The target is the peroxide-responsive repressor PerR from Bacillota.

Target sequence: MDAIEILKQLKDKGVRFTPQRQAILEFLLGTTTHPTADEIYHHVKAKFPGVSLGTIYNTLNMLKVHGHLLELSYGDMSSRFDGNPHNHYHIVCSKCGKVVDFHRPLIDLSQEAQEKSGFVILGHRLEFYGICPECRQDEVLN

Starting binder: SRARRRRELLRRLYYVSQDIRKTRRFLAANPDGGSEEVEENEYDLREYEEYKAMILRELEELQ

Structure prediction before any mutation:
Amino acid sequence: MDAIEILKQLKDKGVRFTPQRQAILEFLLGTTTHPTADEIYHHVKAKFPGVSLGTIYNTLNMLKVHGHLLELSYGDMSSRFDGNPHNHYHIVCSKCGKVVDFHRPLIDLSQEAQEKSGFVILGHRLEFYGICPECRQDEVLN
Amino acid sequence: SRARRRRELLRRLYYVSQDIRKTRRFLAANPDGGSEEVEENEYDLREYEEYKAMILRELEELQ
């Protein structure tokens, strides 16, 4: 779903969109870096010097509540945000919290899990934890 | 970890609360109501307060 469709859907639900909020959404849709709130803030502040971190956090929460944003809270790392909430997994650096996409068709184990447990399966998560190339290099040099 | 999440939520609470105070000062200085700018700030205040309530509820759950 692109930014125009998301904006229309949210405006139809009564959500107010400022130029700052639109810039936040556009950045999230255009990046695969899984930015933190501070990284989003610095990006948006370059275009809108008056933007507050409160506006960043409130906008991120609004997008998450309406299903247009995934919050990635792994281990002891600051939350990262993904503007594509569907159909992929993540790899997380245990040292610095860097998150990268792991593009693989979703594992369809729902029926087997239901058969073995008796639960109705509502979803799953898969993520890997490791050491990113940058942290591996810092570890060697240190 | 619960400690990391608590610190993150307290940081979010700090900044959202600053926006709430700023918005309340604007509304107190503009009591007429009905102007587009006043209505926008009234909307923003409601949204900020709802989010603040969500943060406080999550903080309570982490105790």

All structures and outcomes here are computed rather than measured, so every statement about binding is a prediction from a modeled interface.

## Trial 1: R5N

R5N is expected to reduce affinity relative to the starting design, our first incumbent. Arg5, on the binder's first helix, forms a salt bridge with target Glu71, though it also lies near the like-charged target Lys64. The shorter, neutral asparagine finds no lasting partner, and binder Glu8 loses its hydrogen bond to target Ser79. The salt bridge seems worth more than the repulsion costs.

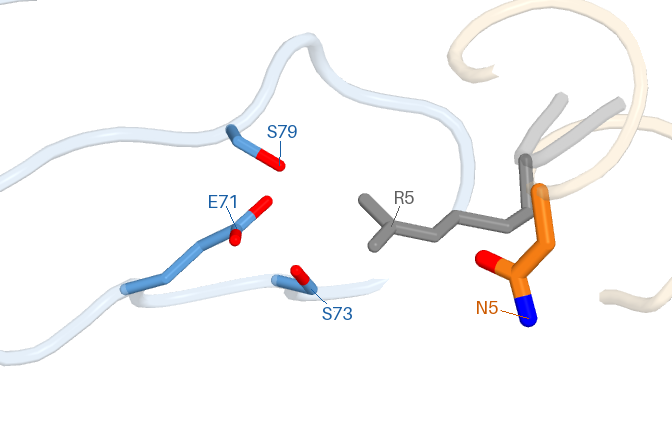
R5N near target Glu71, Ser73 and Ser79, with the old side chain in gray, the new one in orange and target residues in blue. Throughout, dashed lines are the polar contacts of just the one model drawn; a bond that most other predictions lack is treated as absent in the text.

## Trial 2: R5S and Y15L

Together, R5S and Y15L are expected to reduce affinity sharply. The variant cannot be placed reliably on the target, so there are no new contacts to read. Serine gives up the charge that pairs with target Glu71, and leucine removes the first-helix ring that rests against target Leu53 and Tyr57. Either loss could matter.

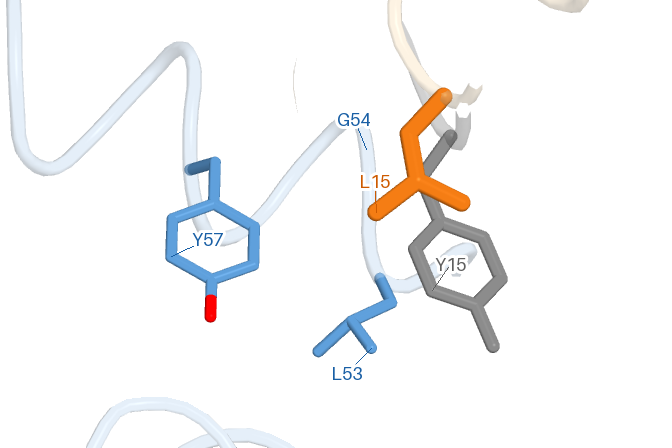
Y15L beside target Leu53, Gly54 and Tyr57.

## Trial 3: R5H and D19L

Combining R5H with D19L is expected to lower affinity. Binder His5 makes no consistent contact. Asp19, farther along the first helix, normally hydrogen-bonds to target Ser52 and the backbone of Thr55 while lying against Gly54. Leucine cannot make those bonds. The binder adopts another pose, with Leu19 against target Asn61 and Val65, which suggests that a positioning contact has been lost.

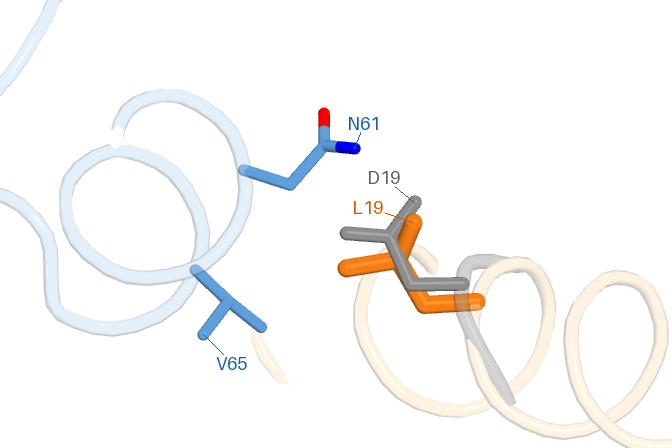
D19L with target Asn61 and Val65, the old binder overlaid on the new pose.

## Trial 4: S1Y and E47T

A drop in affinity is expected from S1Y plus E47T. At the binder's N-terminus, Tyr1 leans on target Asp76 but lacks the serine's hydrogen bonds to Gly75 and Asp76. On the second helix, Thr47 keeps a hydrogen bond to target Asn58 but gives up the glutamate's salt bridge with Arg21. Binder Asp44 switches from target Arg16 to Arg21, apparently without making up for these losses.

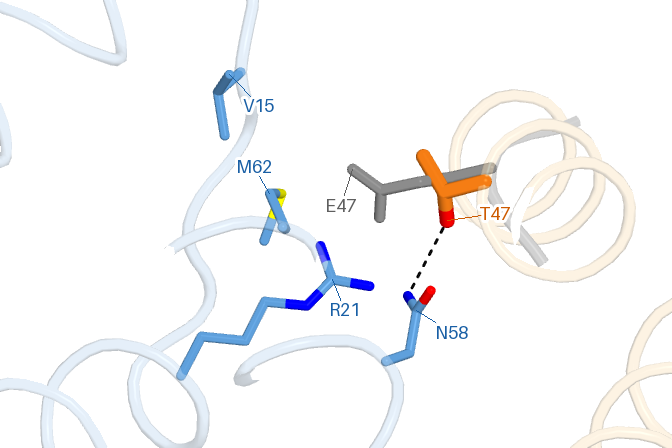
E47T among target Val15, Arg21, Asn58 and Met62.

## Trial 5: E8D

E8D is expected to reduce affinity. Glu8, on the binder's first helix, hydrogen-bonds to target Ser79 while sitting close to the negative Glu71. Aspartate, one methylene shorter, loses the hydrogen bond and keeps the unfavorable neighbor. Side-chain reach is the likely issue, since the charge is unchanged.

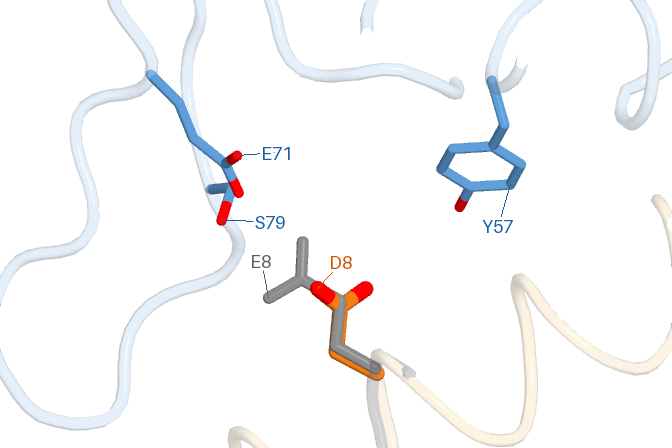
E8D with target Tyr57, Glu71 and Ser79.

## Trial 6: V16A and Y51V

With V16A and Y51V, affinity is expected to fall steeply, and no dependable bound arrangement emerges. In the incumbent, binder Val16 only grazes target Gly54, whereas Tyr51 on the second helix lies across target Tyr57, Asn58 and Asn61. Replacing that broad ring with a small branched side chain is the more obvious suspect, but the trial does not separate the two mutations.

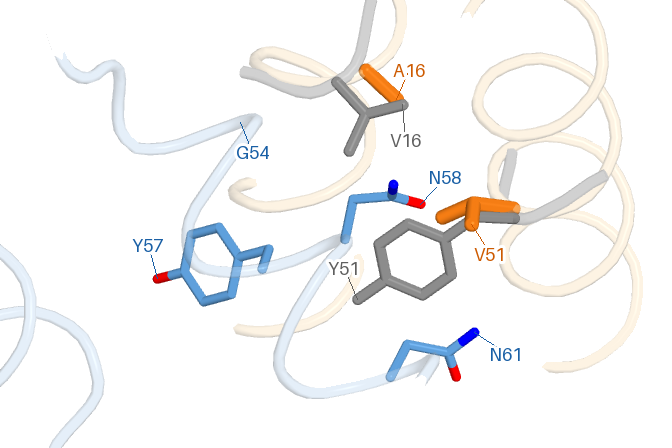
Y51V and V16A with target Gly54, Tyr57, Asn58 and Asn61, the variant overlaid on the earlier pose.

## Trial 7: Y15H and Y51F

Y15H and Y51F together are expected to enhance affinity, and this variant becomes the incumbent. Binder His15 still meets target Leu53 and Tyr57, and Phe51 still covers Tyr57, Asn58 and Asn61. Both positions keep a flat ring, and neither original hydroxyl had a hydrogen bond to the target to lose. With the same partners before and after, the contacts explain neither the gain nor which mutation supplies it.

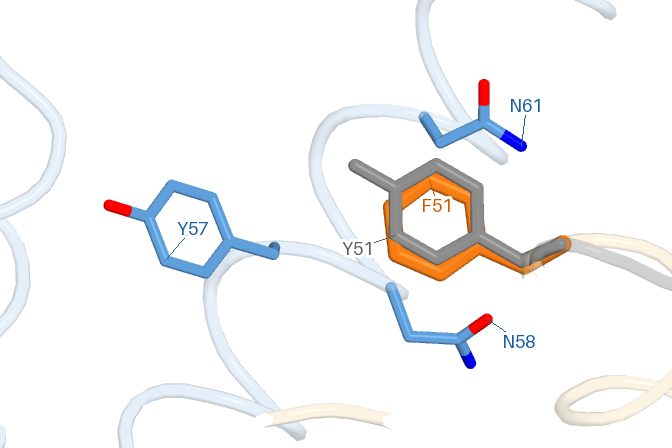
Y51F against target Tyr57, Asn58 and Asn61.

## Trial 8: D19S

On its own, D19S is expected to reduce affinity. The binder shifts away from the pose in which Asp19 bonds to target Ser52 and Thr55, leaving Ser19 just brushing target Asn61 and Val65. Polarity alone seems insufficient here. A carboxylate can accept several hydrogen bonds in a geometry that a lone hydroxyl probably cannot reproduce.

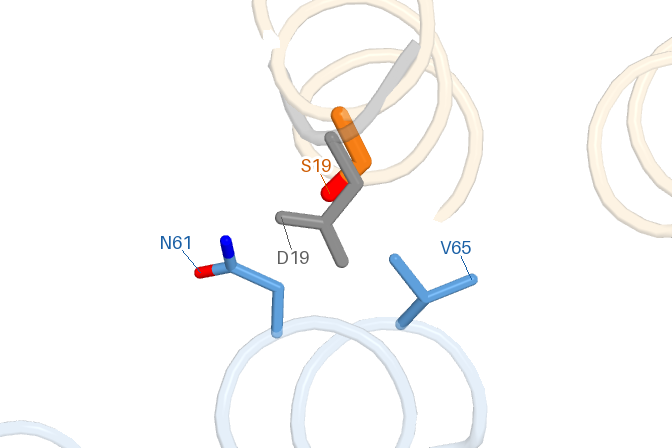
D19S with target Asn61 and Val65, the old binder overlaid on the new pose.

## Trial 9: R12I

R12I is expected to leave affinity about the same, so the incumbent stays. Isoleucine preserves this first-helix position's contact with target Tyr57 but drops the salt bridge to Glu71. Nonpolar contact with the ring may be the main job here, particularly with binder Arg5 still available to pair with the glutamate.

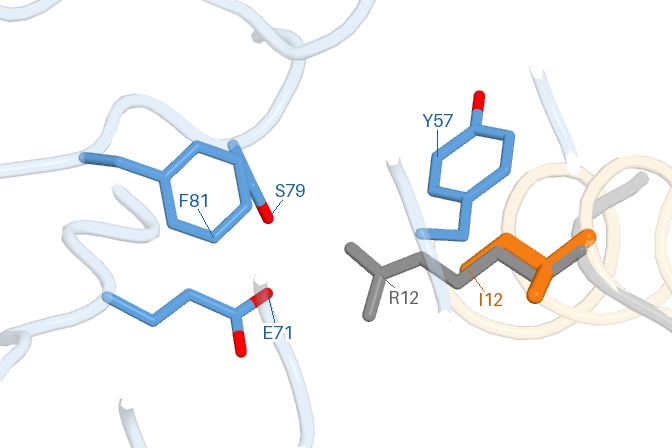
R12I near target Tyr57, Glu71, Ser79 and Phe81.

## Trial 10: S1T and E40T

The pair S1T and E40T is expected to reduce affinity greatly. Binder Thr1 only skims target Gly75 and Asp76, losing the serine's hydrogen bond to Asp76. On the second helix, Thr40 makes a hydrogen bond to target Arg16 where glutamate made a salt bridge. Binder Asp44 also leaves Arg16 for Arg21, and Glu47 loses its own bridge to Arg21. The disruption at both ends of the interface may account for the size of the drop.

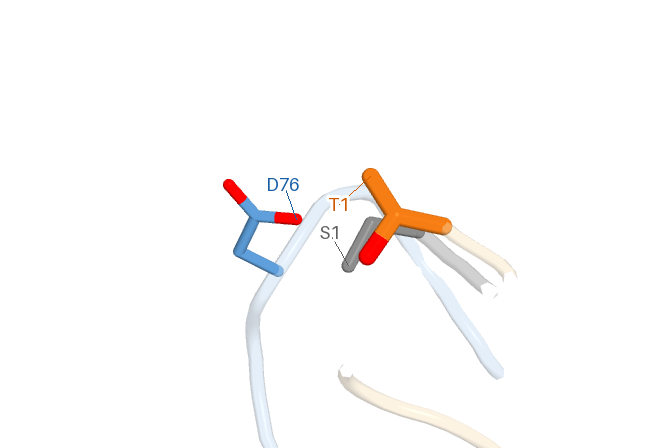
S1T next to target Asp76.

## Trial 11: S1E

A large reduction in affinity is expected for S1E. Binder Glu1 touches target Gly75 and makes a hydrogen bond involving backbone with Asp76, in place of the serine's bond to that residue. A plausible cause is that a carboxylate now sits by an acidic loop, where a small hydrogen-bond donor fits better.

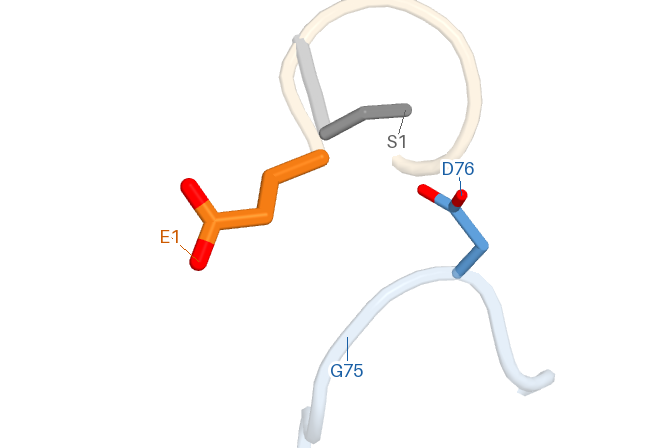
S1E beside target Gly75 and Asp76.

## Trial 12: R4I and D19R

R4I with D19R is expected to weaken affinity. Arg4, early in the binder's first helix, lies along target Asp76 and Met77 and hydrogen-bonds to the Met77 backbone, while isoleucine holds no regular contact. The pose changes again, with binder Arg19 against target Asn61 and Val65. Losing Asp19 could explain the shift by itself, so the effect of Ile4 remains uncertain.

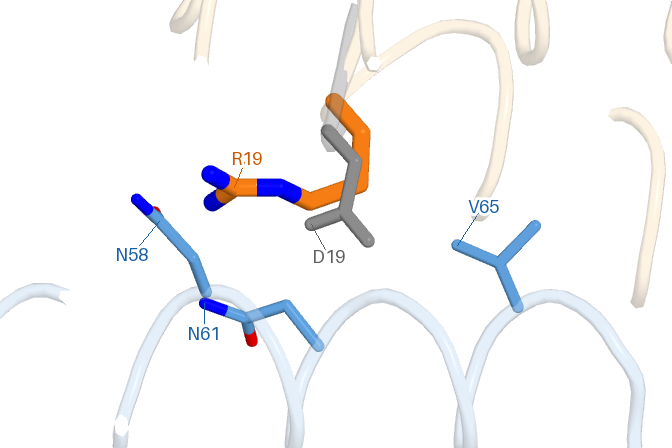
D19R with target Asn58, Asn61 and Val65, the old binder overlaid on the new pose.

## Trial 13: D19K and E40W

Affinity is expected to drop heavily with D19K and E40W, and the model settles on no trustworthy complex. Lysine puts a hydrogen-bond donor where binder Asp19 accepts bonds from target Ser52 and Thr55. Tryptophan removes the charge that pairs with target Arg16 and adds considerable bulk. Both changes could contribute.

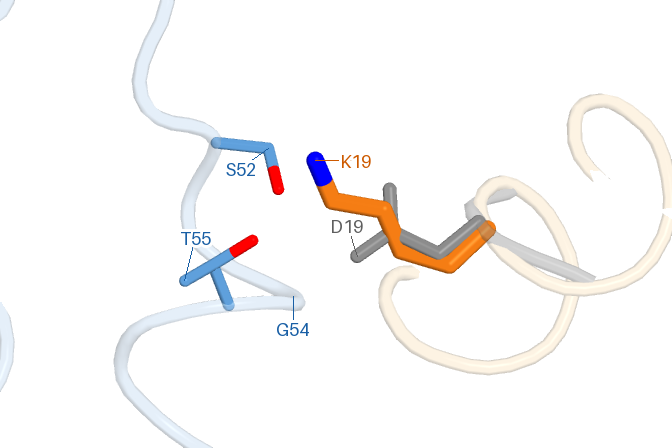
D19K with target Ser52, Gly54 and Thr55, the variant overlaid on the earlier pose.

## Trial 14: R4F and Q18K

R4F plus Q18K is expected to enhance affinity, and both mutations carry forward in the new incumbent. Binder Phe4 gives up the arginine's backbone hydrogen bond but spreads over target Asp76, Met77 and now Ser78. Binder Arg12 also gains a hydrogen bond to target Ser79. Position 18 has no persistent target contact as either glutamine or lysine. The ring's broader coverage of the loop is therefore the likelier explanation, although R4F is not tested alone.

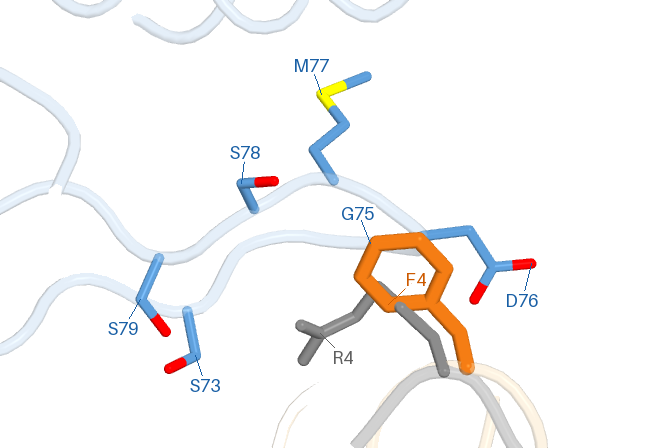
R4F with target Ser73 and the loop from Gly75 to Ser79.

## Trial 15: D44F

The single mutation D44F is expected to enhance affinity and joins the incumbent. On the binder's second helix, Asp44 forms a salt bridge with target Arg16, whereas phenylalanine nestles against Arg16, Thr18 and Arg21. Arginine has a flat guanidinium group and a hydrocarbon stem, both good surfaces for an aromatic ring. That packing appears to outweigh the loss of the Arg16 salt bridges from both Asp44 and binder Glu40.

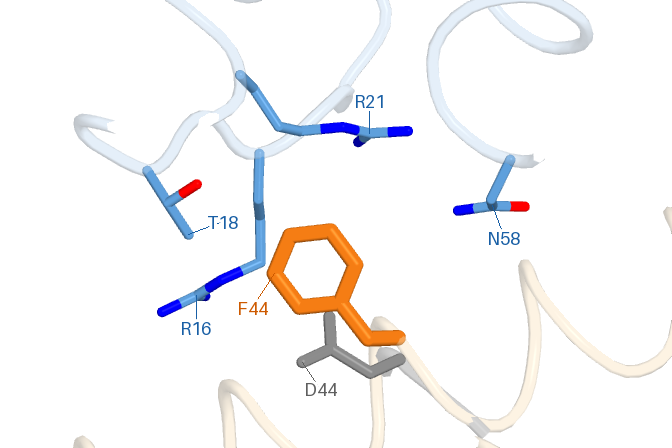
D44F among target Arg16, Thr18, Arg21 and Asn58.

## Trial 16: F4I and Y43K

F4I and Y43K are expected to reduce affinity severely, with no reliable placement of the binder. Isoleucine removes the ring covering target Asp76 to Ser78. Binder Tyr43, on the second helix, rests on target Val15 and Arg16 and hydrogen-bonds to the Arg16 backbone. Lysine would sacrifice that ring too and bring a positive charge near the arginine. The blame cannot be assigned to either mutation alone.

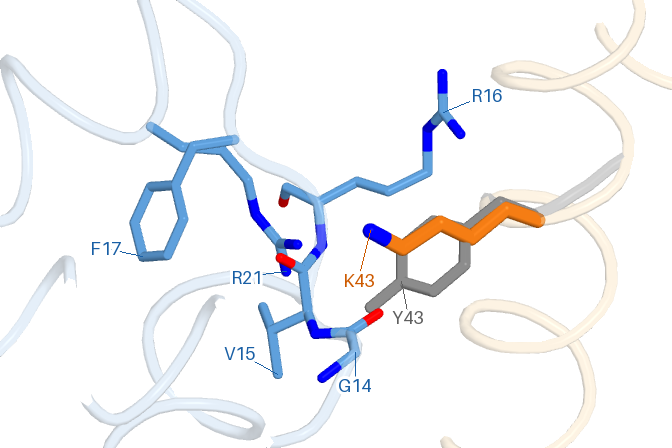
Y43K with target Gly14 through Phe17 and Arg21, the variant overlaid on the earlier pose.

## Trial 17: S1T and F44M

Lower affinity is expected when S1T is paired with F44M. This time binder Thr1 retains the hydrogen bonds to target Asp76. Binder Met44, however, touches only Arg21 of the target patch that phenylalanine covered, and Glu47 loses its hydrogen bond to target Asn58. A flexible chain may fill this patch less well than a ring, though the threonine could also play a part.

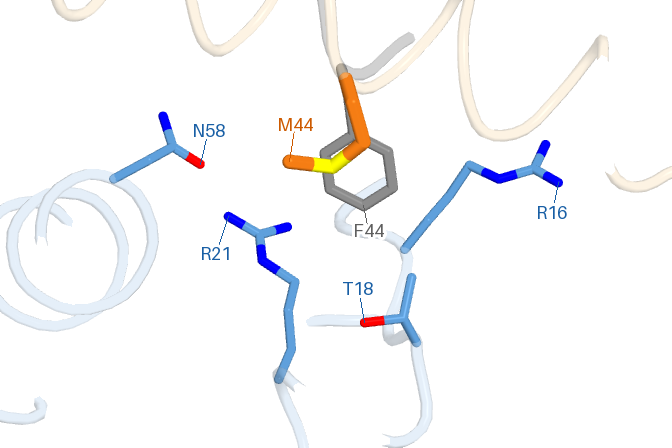
F44M near target Arg16, Thr18, Arg21 and Asn58.

## Trial 18: D19A

D19A is expected to reduce affinity substantially. Alanine cannot replace the hydrogen bonds to target Ser52 and Thr55, and the binder moves to a pose where Ala19 is only faintly in contact with target Asn61 and Val65. Since small, large, polar and nonpolar replacements all accompany a shifted or uncertain pose, Asp19 probably fixes the binder's register on the target.

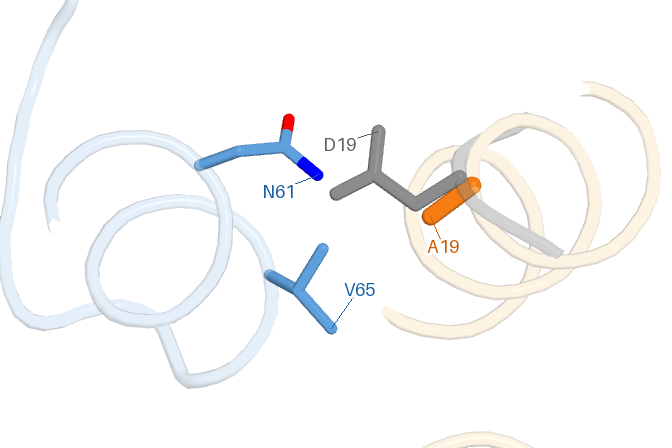
D19A with target Asn61 and Val65, the old binder overlaid on the new pose.

## Trial 19: H15E and E40Y

H15E together with E40Y is expected to cause a major loss of affinity, and the bound position cannot be modeled with confidence. Glutamate puts a charge where binder His15 lays its ring against target Leu53 and Tyr57. Binder Glu40 now only grazes target Arg16 and Thr18, so it has little contact to lose, but tyrosine might crowd the area. Either mutation may be responsible.

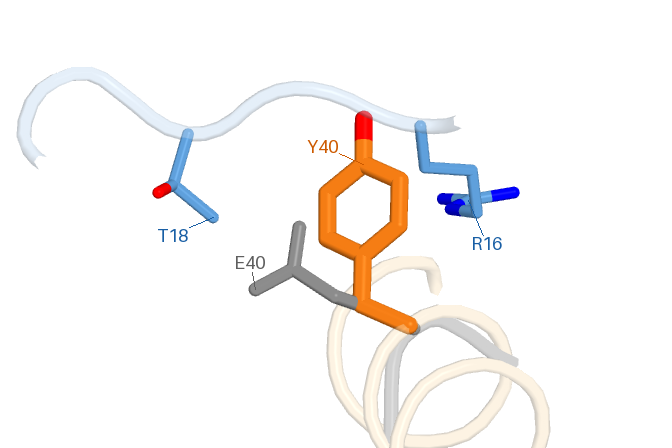
E40Y with target Arg16 and Thr18, the variant overlaid on the earlier pose.

## The final design and what PerR favors

The best design is the incumbent from trial 15, carrying R4F, Y15H, Q18K, D44F and Y51F. Its interface is modeled with confidence, and it is expected to have much higher affinity than the starting binder.

Final binder: SRAFRRRELLRRLYHVSKDIRKTRRFLAANPDGGSEEVEENEYFLREYEEFKAMILRELEELQ

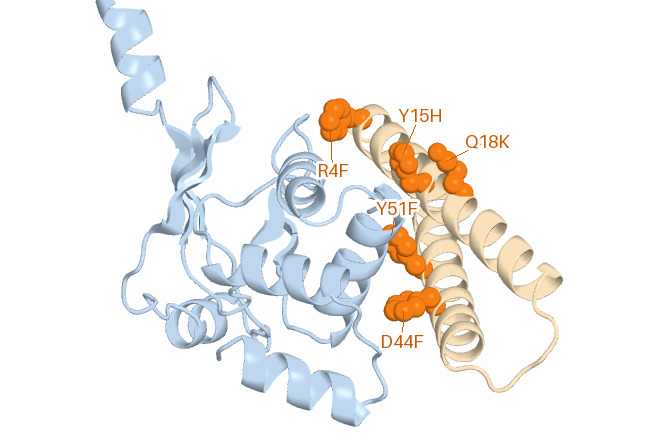
The whole final complex, with the target in pale blue, the binder in pale orange and the side chains that differ from the start as orange spheres.

The predictions favor flat rings over much of this surface. The clearest case is binder Phe44 against target Arg16, Thr18 and Arg21. Evidence from paired mutations also points to Phe4 on the target's Asp76 to Ser78 loop, His15 against Leu53 and Tyr57, Tyr43 on Val15 and Arg16, and Phe51 across Tyr57, Asn58 and Asn61.

Among the binder's polar positions, the models most consistently favor Asp19, which accepts hydrogen bonds from target Ser52 and Thr55. They also prefer Arg5 for target Glu71, the full reach of Glu8 for target Ser79, and a small Ser1 by target Asp76. Binder Glu47, paired with target Arg21 and Asn58, looks worth keeping, while position 12 tolerates isoleucine against target Tyr57.

The predictions argue against replacing Asp19, shortening the side chains at binder positions 5 and 8, putting an acid at position 1, or trading the interface rings for aliphatic or charged side chains.